Q: The target is a sulfurtransferase from unclassified Enterobacteriaceae: MYNKKSQNFFWNKKLAEKIALKEGIILTLDHWEIIYLLRMLYKKFNTIPNVRMLILSLKKKHGNLKGNSTHIFNLFPKGPIQQASKIAGLPKSNICL

The starting binder is a nanobody, numbered sequentially along its chain: QVQLVESGGGLVQAGGSLRLSCAASGYNVDDAPAGWFRQAPGKEREGVAAMSADRGDTLYADSVKGRFTISRDKGKNTVYLQMDSLKPEDTATYYCAAVVKDSSGLYITHWGQGTQVTVSS

A: All structures and binding effects here are computed, not measured.

Q: The first design makes the substitution Y107→N in the binder's CDR3. Is its predicted binding stronger or weaker?

A: Neither; about equal. Y107 packs against the target's T28 and D30. The smaller asparagine gives that up for a hydrogen bond to D30 and keeps a backbone hydrogen bond to the target's N74, while binder F37 loses touch with target L21. The gains and losses seem to cancel, and the starting design remains the reference for comparison.

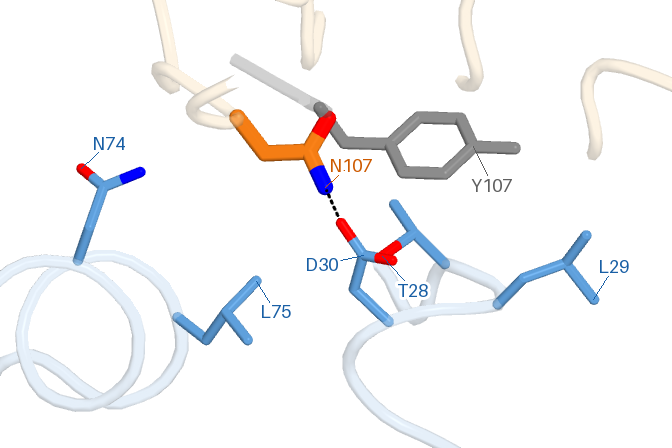
Y107→N near target T28, D30 and N74, with the old side chain gray, the new one orange and target residues blue. In every panel, a dashed line is a polar contact in that particular model; a bond that most other predictions lack is treated as absent in the text.

Q: Would you expect P33→K, in CDR1, to destabilise the complex?

A: No, the complex is likely stabilised. Proline only rests against the target's I26. Lysine keeps that contact, forms a salt bridge with E17 and hydrogen bonds to the backbone of L27, so its reach and positive charge plausibly help. The binder's L106 also gains contact with target K66, and its Y107 a backbone hydrogen bond to D30. This design becomes the reference.

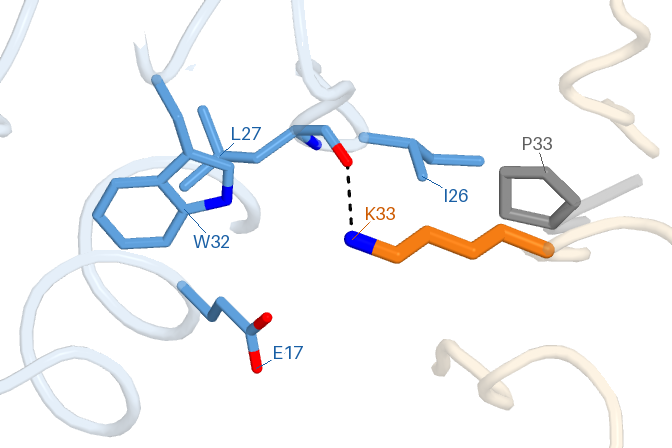
P33→K near target E17, I26 and L27.

Q: What happens to binding with K33→M and Y107→W together?

A: It likely drops sharply, and no reliable bound arrangement emerges. Methionine cannot form lysine's salt bridge with target E17, while tryptophan puts a larger ring where tyrosine meets the target's T28, L29 and D30. Neither substitution can be blamed individually, and the reference keeps K33 and Y107.

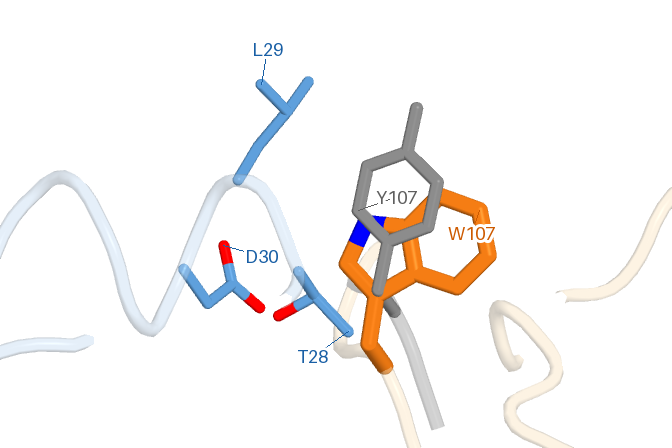
Y107→W near target T28, L29 and D30.

Q: Pick the word for predicted binding with A97→V and L106→Y, both in CDR3: stronger or weaker?

A: Much weaker, with no convincing placement on the target. In the reference, A97 grazes target I26, and L106 lies against target L65 and K66. Both replacements are bulkier, so crowding is possible, but there are no dependable new contacts to confirm it.

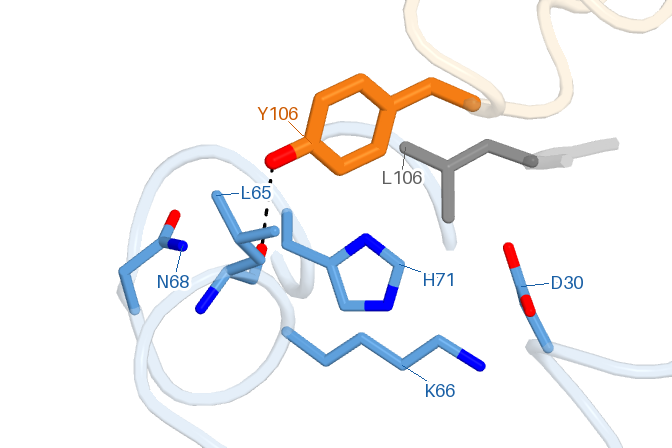
L106→Y near target L65, K66 and H71.

Q: Would you expect V99→W, also in CDR3, to destabilise the complex?

A: Yes, it is likely destabilised severely. Valine sits against the target's I26 and T28, whereas the tryptophan variant has no trustworthy docked structure. As this is a lone substitution, a reasonable inference is that the site lacks room for a large ring.

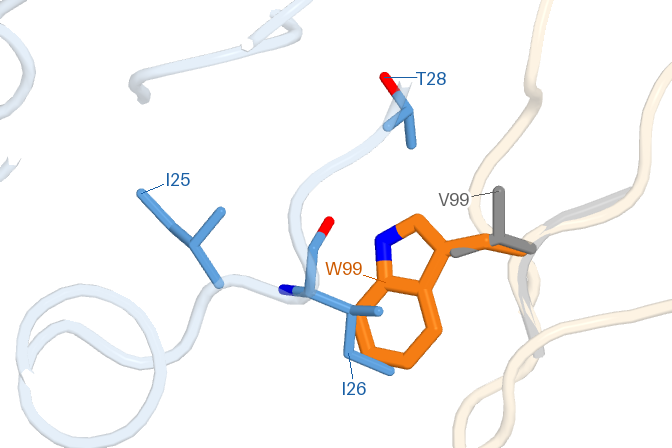
V99→W, laid onto the earlier design's pose, near target I25, I26 and T28.

Q: What happens to binding in the K33→W, L106→E variant?

A: It likely falls a long way, and the binder's placement becomes uncertain. Tryptophan removes the charge that pairs with target E17. Glutamate could in principle pair with target K66, but it puts a charge where leucine gives L65 a nonpolar partner. Either change, or both, could be responsible.

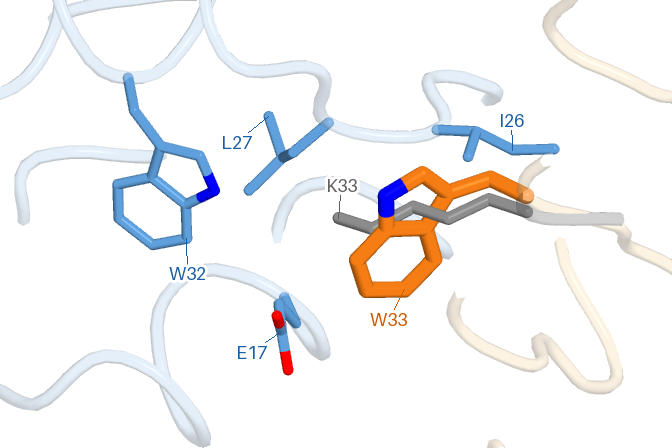
K33→W near target E17, I26, L27 and W32.

Q: Is binding predicted to be stronger or weaker with L59→N, in CDR2?

A: Weaker. Leucine lies along a target helix, touching E17, K18 and L21. Asparagine keeps only a hydrogen bond to the backbone of E17. That polar contact apparently cannot replace a nonpolar side chain covering L21 and the hydrocarbon parts of its charged neighbours. L59 stays.

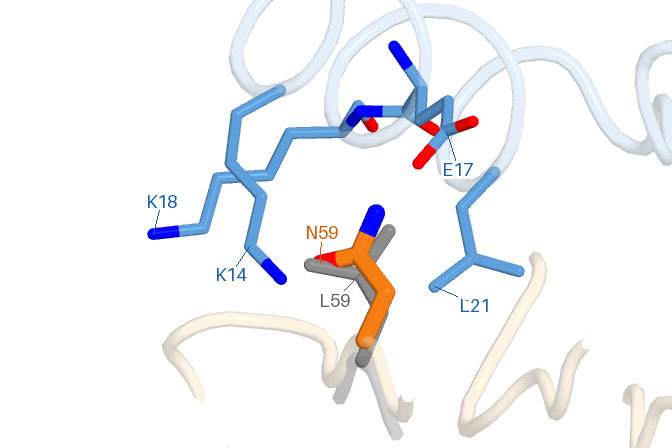
L59→N near target E17, K18 and L21.

Q: Would you expect L106→D on its own to destabilise the complex?

A: Yes, that is the prediction. Leucine's packing against target L65 and K66 disappears, and aspartate finds no lasting partner despite the nearby lysine. Binder Y107 also loses its backbone hydrogen bond to target D30, although binder E44 gains packing against K78. Nonpolar contact seems more useful at 106 than an opposite charge.

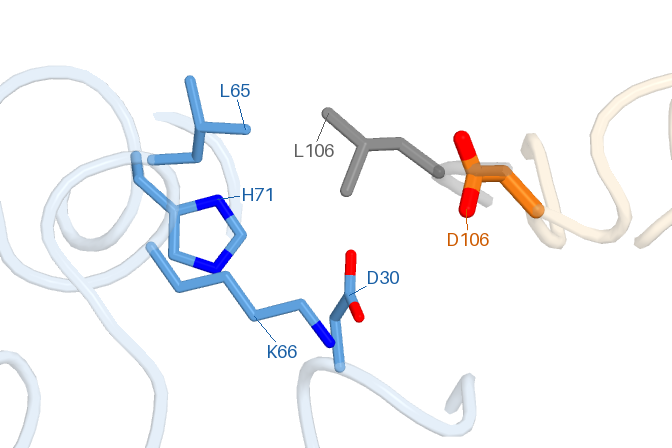
L106→D near target D30, L65 and K66.

Q: What happens to binding when CDR1 takes both K33→A and G35→D?

A: It likely goes down steeply, leaving no credible model of the complex. Alanine is too short and nonpolar to reproduce lysine's bonds to target E17 and L27. Aspartate adds a charge where glycine just brushes the hydrophobic target residue I26. Both are plausible costs, and this design cannot separate them.

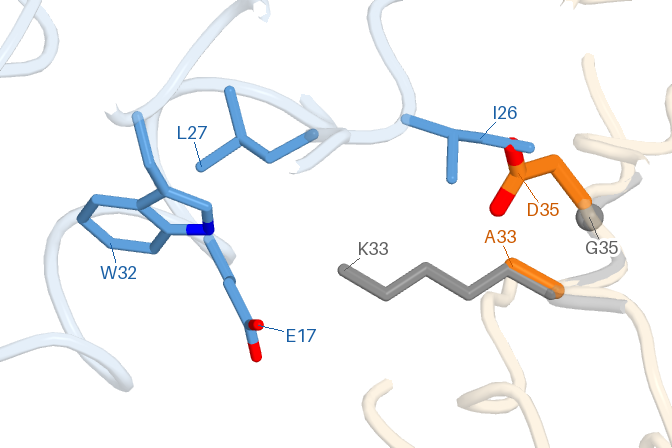
K33→A and G35→D, laid onto the earlier design's pose, near target E17, I26 and L27.

Q: Stronger or weaker: what is predicted for A97→L with Y107→F?

A: Far weaker, and the way it would bind is unresolved. Phenylalanine keeps the ring that meets target T28 and L29, dropping only the hydroxyl, while leucine adds bulk beside target I26. Both designs that enlarge binder position 97 fare badly, which hints at limited space, though each carries a second substitution.

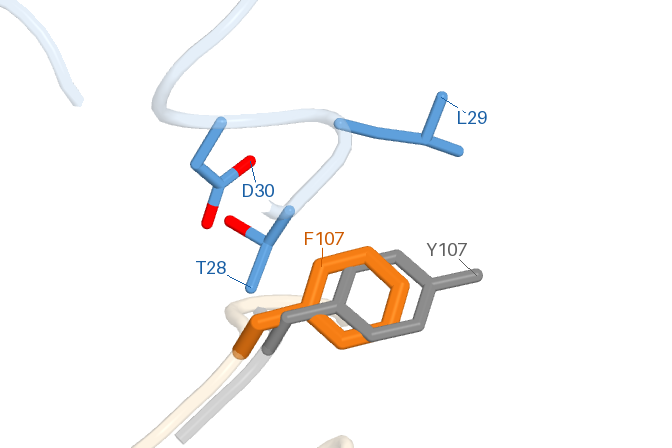
Y107→F near target T28, L29 and D30.

Q: Would you expect L59→F with L106→V to destabilise the complex?

A: Yes, it is likely destabilised. Phenylalanine touches the target's K14 and E17 but leaves K18 and L21, which leucine covers. The shorter valine no longer holds on to target L65 and K66, and binder Y107 loses its backbone hydrogen bond to D30. Both replacements are hydrophobic, which suggests that shape and reach matter too.

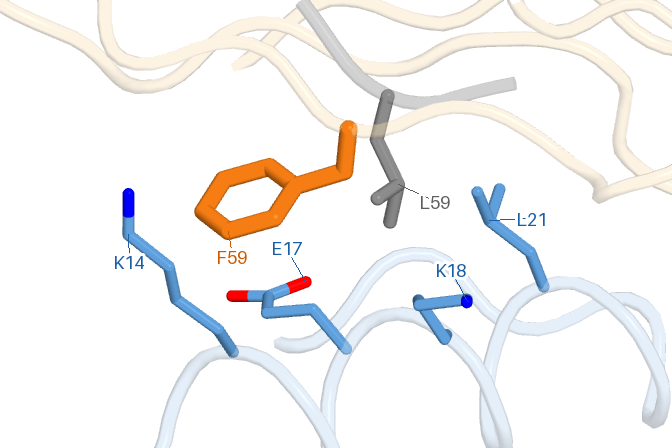
L59→F near target K14, E17, K18 and L21.

Q: What happens to binding in the G35→W variant?

A: It likely goes down. Tryptophan packs against target I26, which glycine hardly reaches, and the binder's W111 joins in. However, binder K33 loses its contacts with I26 and the L27 backbone, and binder L59 comes off target L21. The ring appears to win its contact by displacing others, so G35 stays.

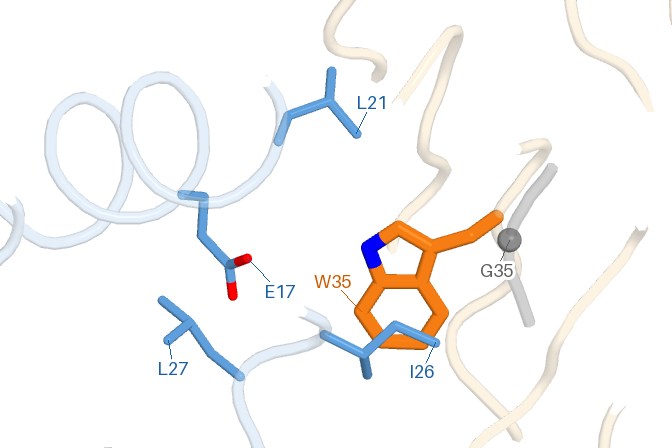
G35→W near target L21, I26 and L27.

Q: Does A97→D with L106→N give stronger or weaker predicted binding?

A: Much weaker, with no well-defined complex. Aspartate brings a charge next to target I26, where alanine makes only light contact, and asparagine replaces the leucine that rests on target L65 and K66. Making these nonpolar contacts polar may be the cost, though each one's share is unknown. The reference is still the P33→K design.

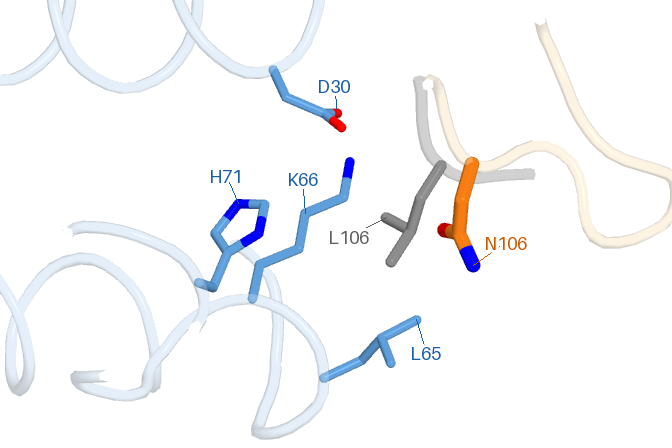
L106→N, laid onto the earlier design's pose, near target L65, K66 and H71.

Q: Would you expect A34→Y in CDR1, together with V99→A in CDR3, to destabilise the complex?

A: No, it is likely stabilised by a wide margin. Tyrosine only skims target I26, as alanine does, and A99 keeps valine's contact with I26 while losing T28. These contacts do not explain the gain. A smaller residue at 99 might ease crowding, consistent with the V99→W result, or Y34 might reshape the binder's loops. Both substitutions enter the reference.

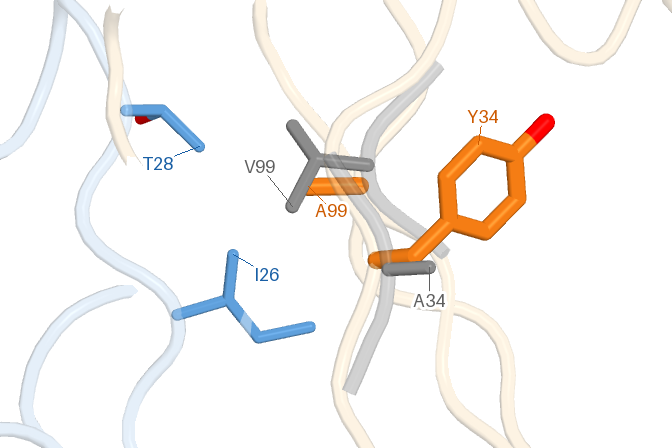
V99→A and A34→Y near target I26 and T28.

Q: What happens to binding when this reference takes K33→L and Y107→W?

A: It likely goes up. Here K33 touches target I26 and bonds to the L27 backbone, but no longer has its E17 salt bridge. Leucine packs against T28 instead. Tryptophan keeps tyrosine's contacts with target T28 and D30, including the backbone hydrogen bond, and loses L29. Elsewhere, binder D54 gains a salt bridge with target K13, while binder A99 leaves I26.

Y107→W fares very poorly alongside K33→M in the earlier reference, so its effect may depend on the surrounding residues. Neither substitution earns sole credit, and this design becomes the reference.

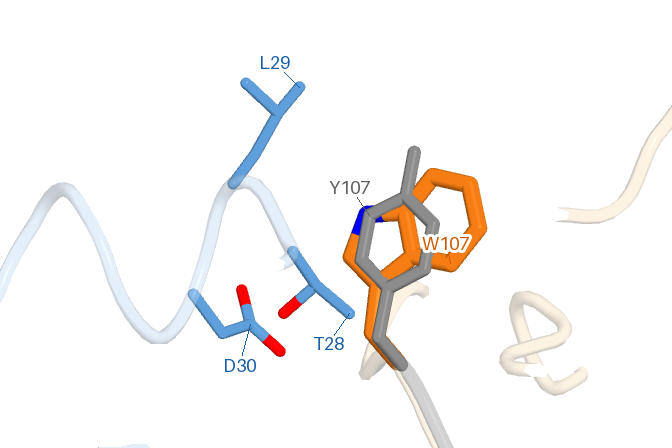
Y107→W near target T28, L29 and D30.

Q: Pick the word for predicted binding with A53→S, in CDR2: stronger or weaker?

A: Neither; about equal. Alanine has only a glancing contact with target L27. Serine hydrogen bonds to target E17 through both backbone and side chain and touches W32, while binder L59 loses contact with target K18. The new bonds may simply replace bonds to water. The reference keeps A53.

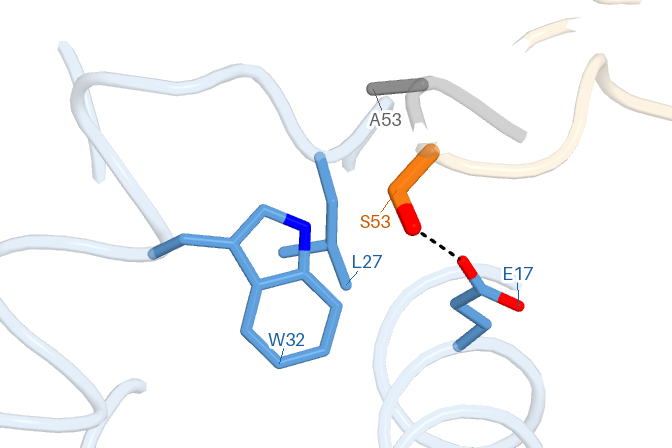
A53→S near target E17, L27 and W32.

Q: Would you expect D31→N, in CDR1, to destabilise the complex?

A: No, its stability likely stays the same. Neither residue makes lasting contact with the target, so removing the charge probably matters little. Binder A99 regains target I26 and binder L59 loses K18, with no clear net effect. D31 stays.

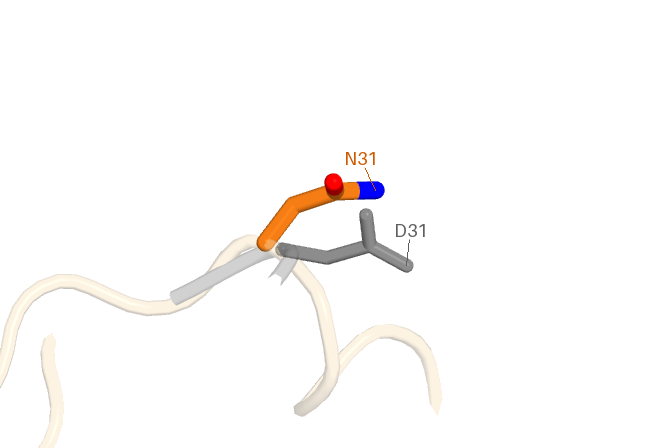
D31→N, with no target residue close enough to be drawn.

Q: Which design is best overall?

A: The one carrying P33→L, A34→Y, V99→A and Y107→W relative to the start. It is predicted to bind far better than the starting nanobody, with a confidently modelled interface: QVQLVESGGGLVQAGGSLRLSCAASGYNVDDALYGWFRQAPGKEREGVAAMSADRGDTLYADSVKGRFTISRDKGKNTVYLQMDSLKPEDTATYYCAAAVKDSSGLWITHWGQGTQVTVSS

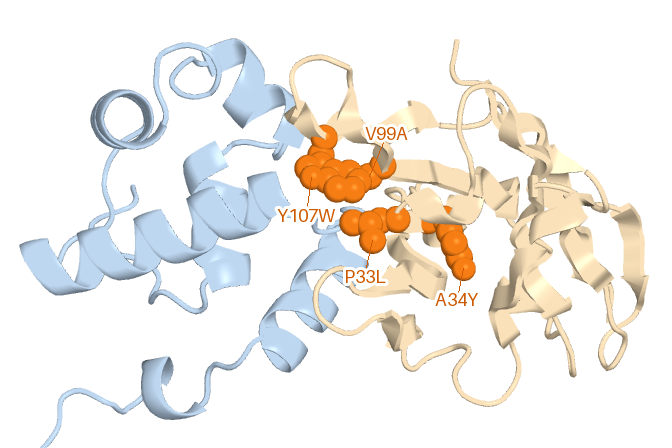
The whole final complex, with the target pale blue, the binder pale orange and side chains that differ from the start as orange spheres.

Q: What does this target want from a binder?

A: The predictions favor well-fitted nonpolar side chains. Binder L59 covers the target helix at E17, K18 and L21, and binder L106 rests on target L65 and K66. Every design replacing either leucine fares worse. The target stretch from G24 to D30 takes binder F37 against G24 and I26, L33 against T28, and W107 against T28 and D30. Lysine also serves at 33, and leucine is favored only as tried, alongside W107.

Polar contacts complete the modelled interface. Binder E44 pairs with target K78, D54 with K13, and R55 with E17, which also hydrogen bonds to binder S52. Binder G47 and W107 make backbone hydrogen bonds to target L21 and D30 respectively. Most of these positions are never varied, so their individual worth is unknown.

Near target I26, the predictions favor small residues at binder positions 35, 97 and 99, with A99 accompanied by Y34. They argue against tryptophan at 35 or 99 and, less directly, against bulk at 97 or charge at 35 or 97. They also discourage trading the leucines at 59 and 106 for polar residues, even where a hydrogen bond or an opposite charge is on offer.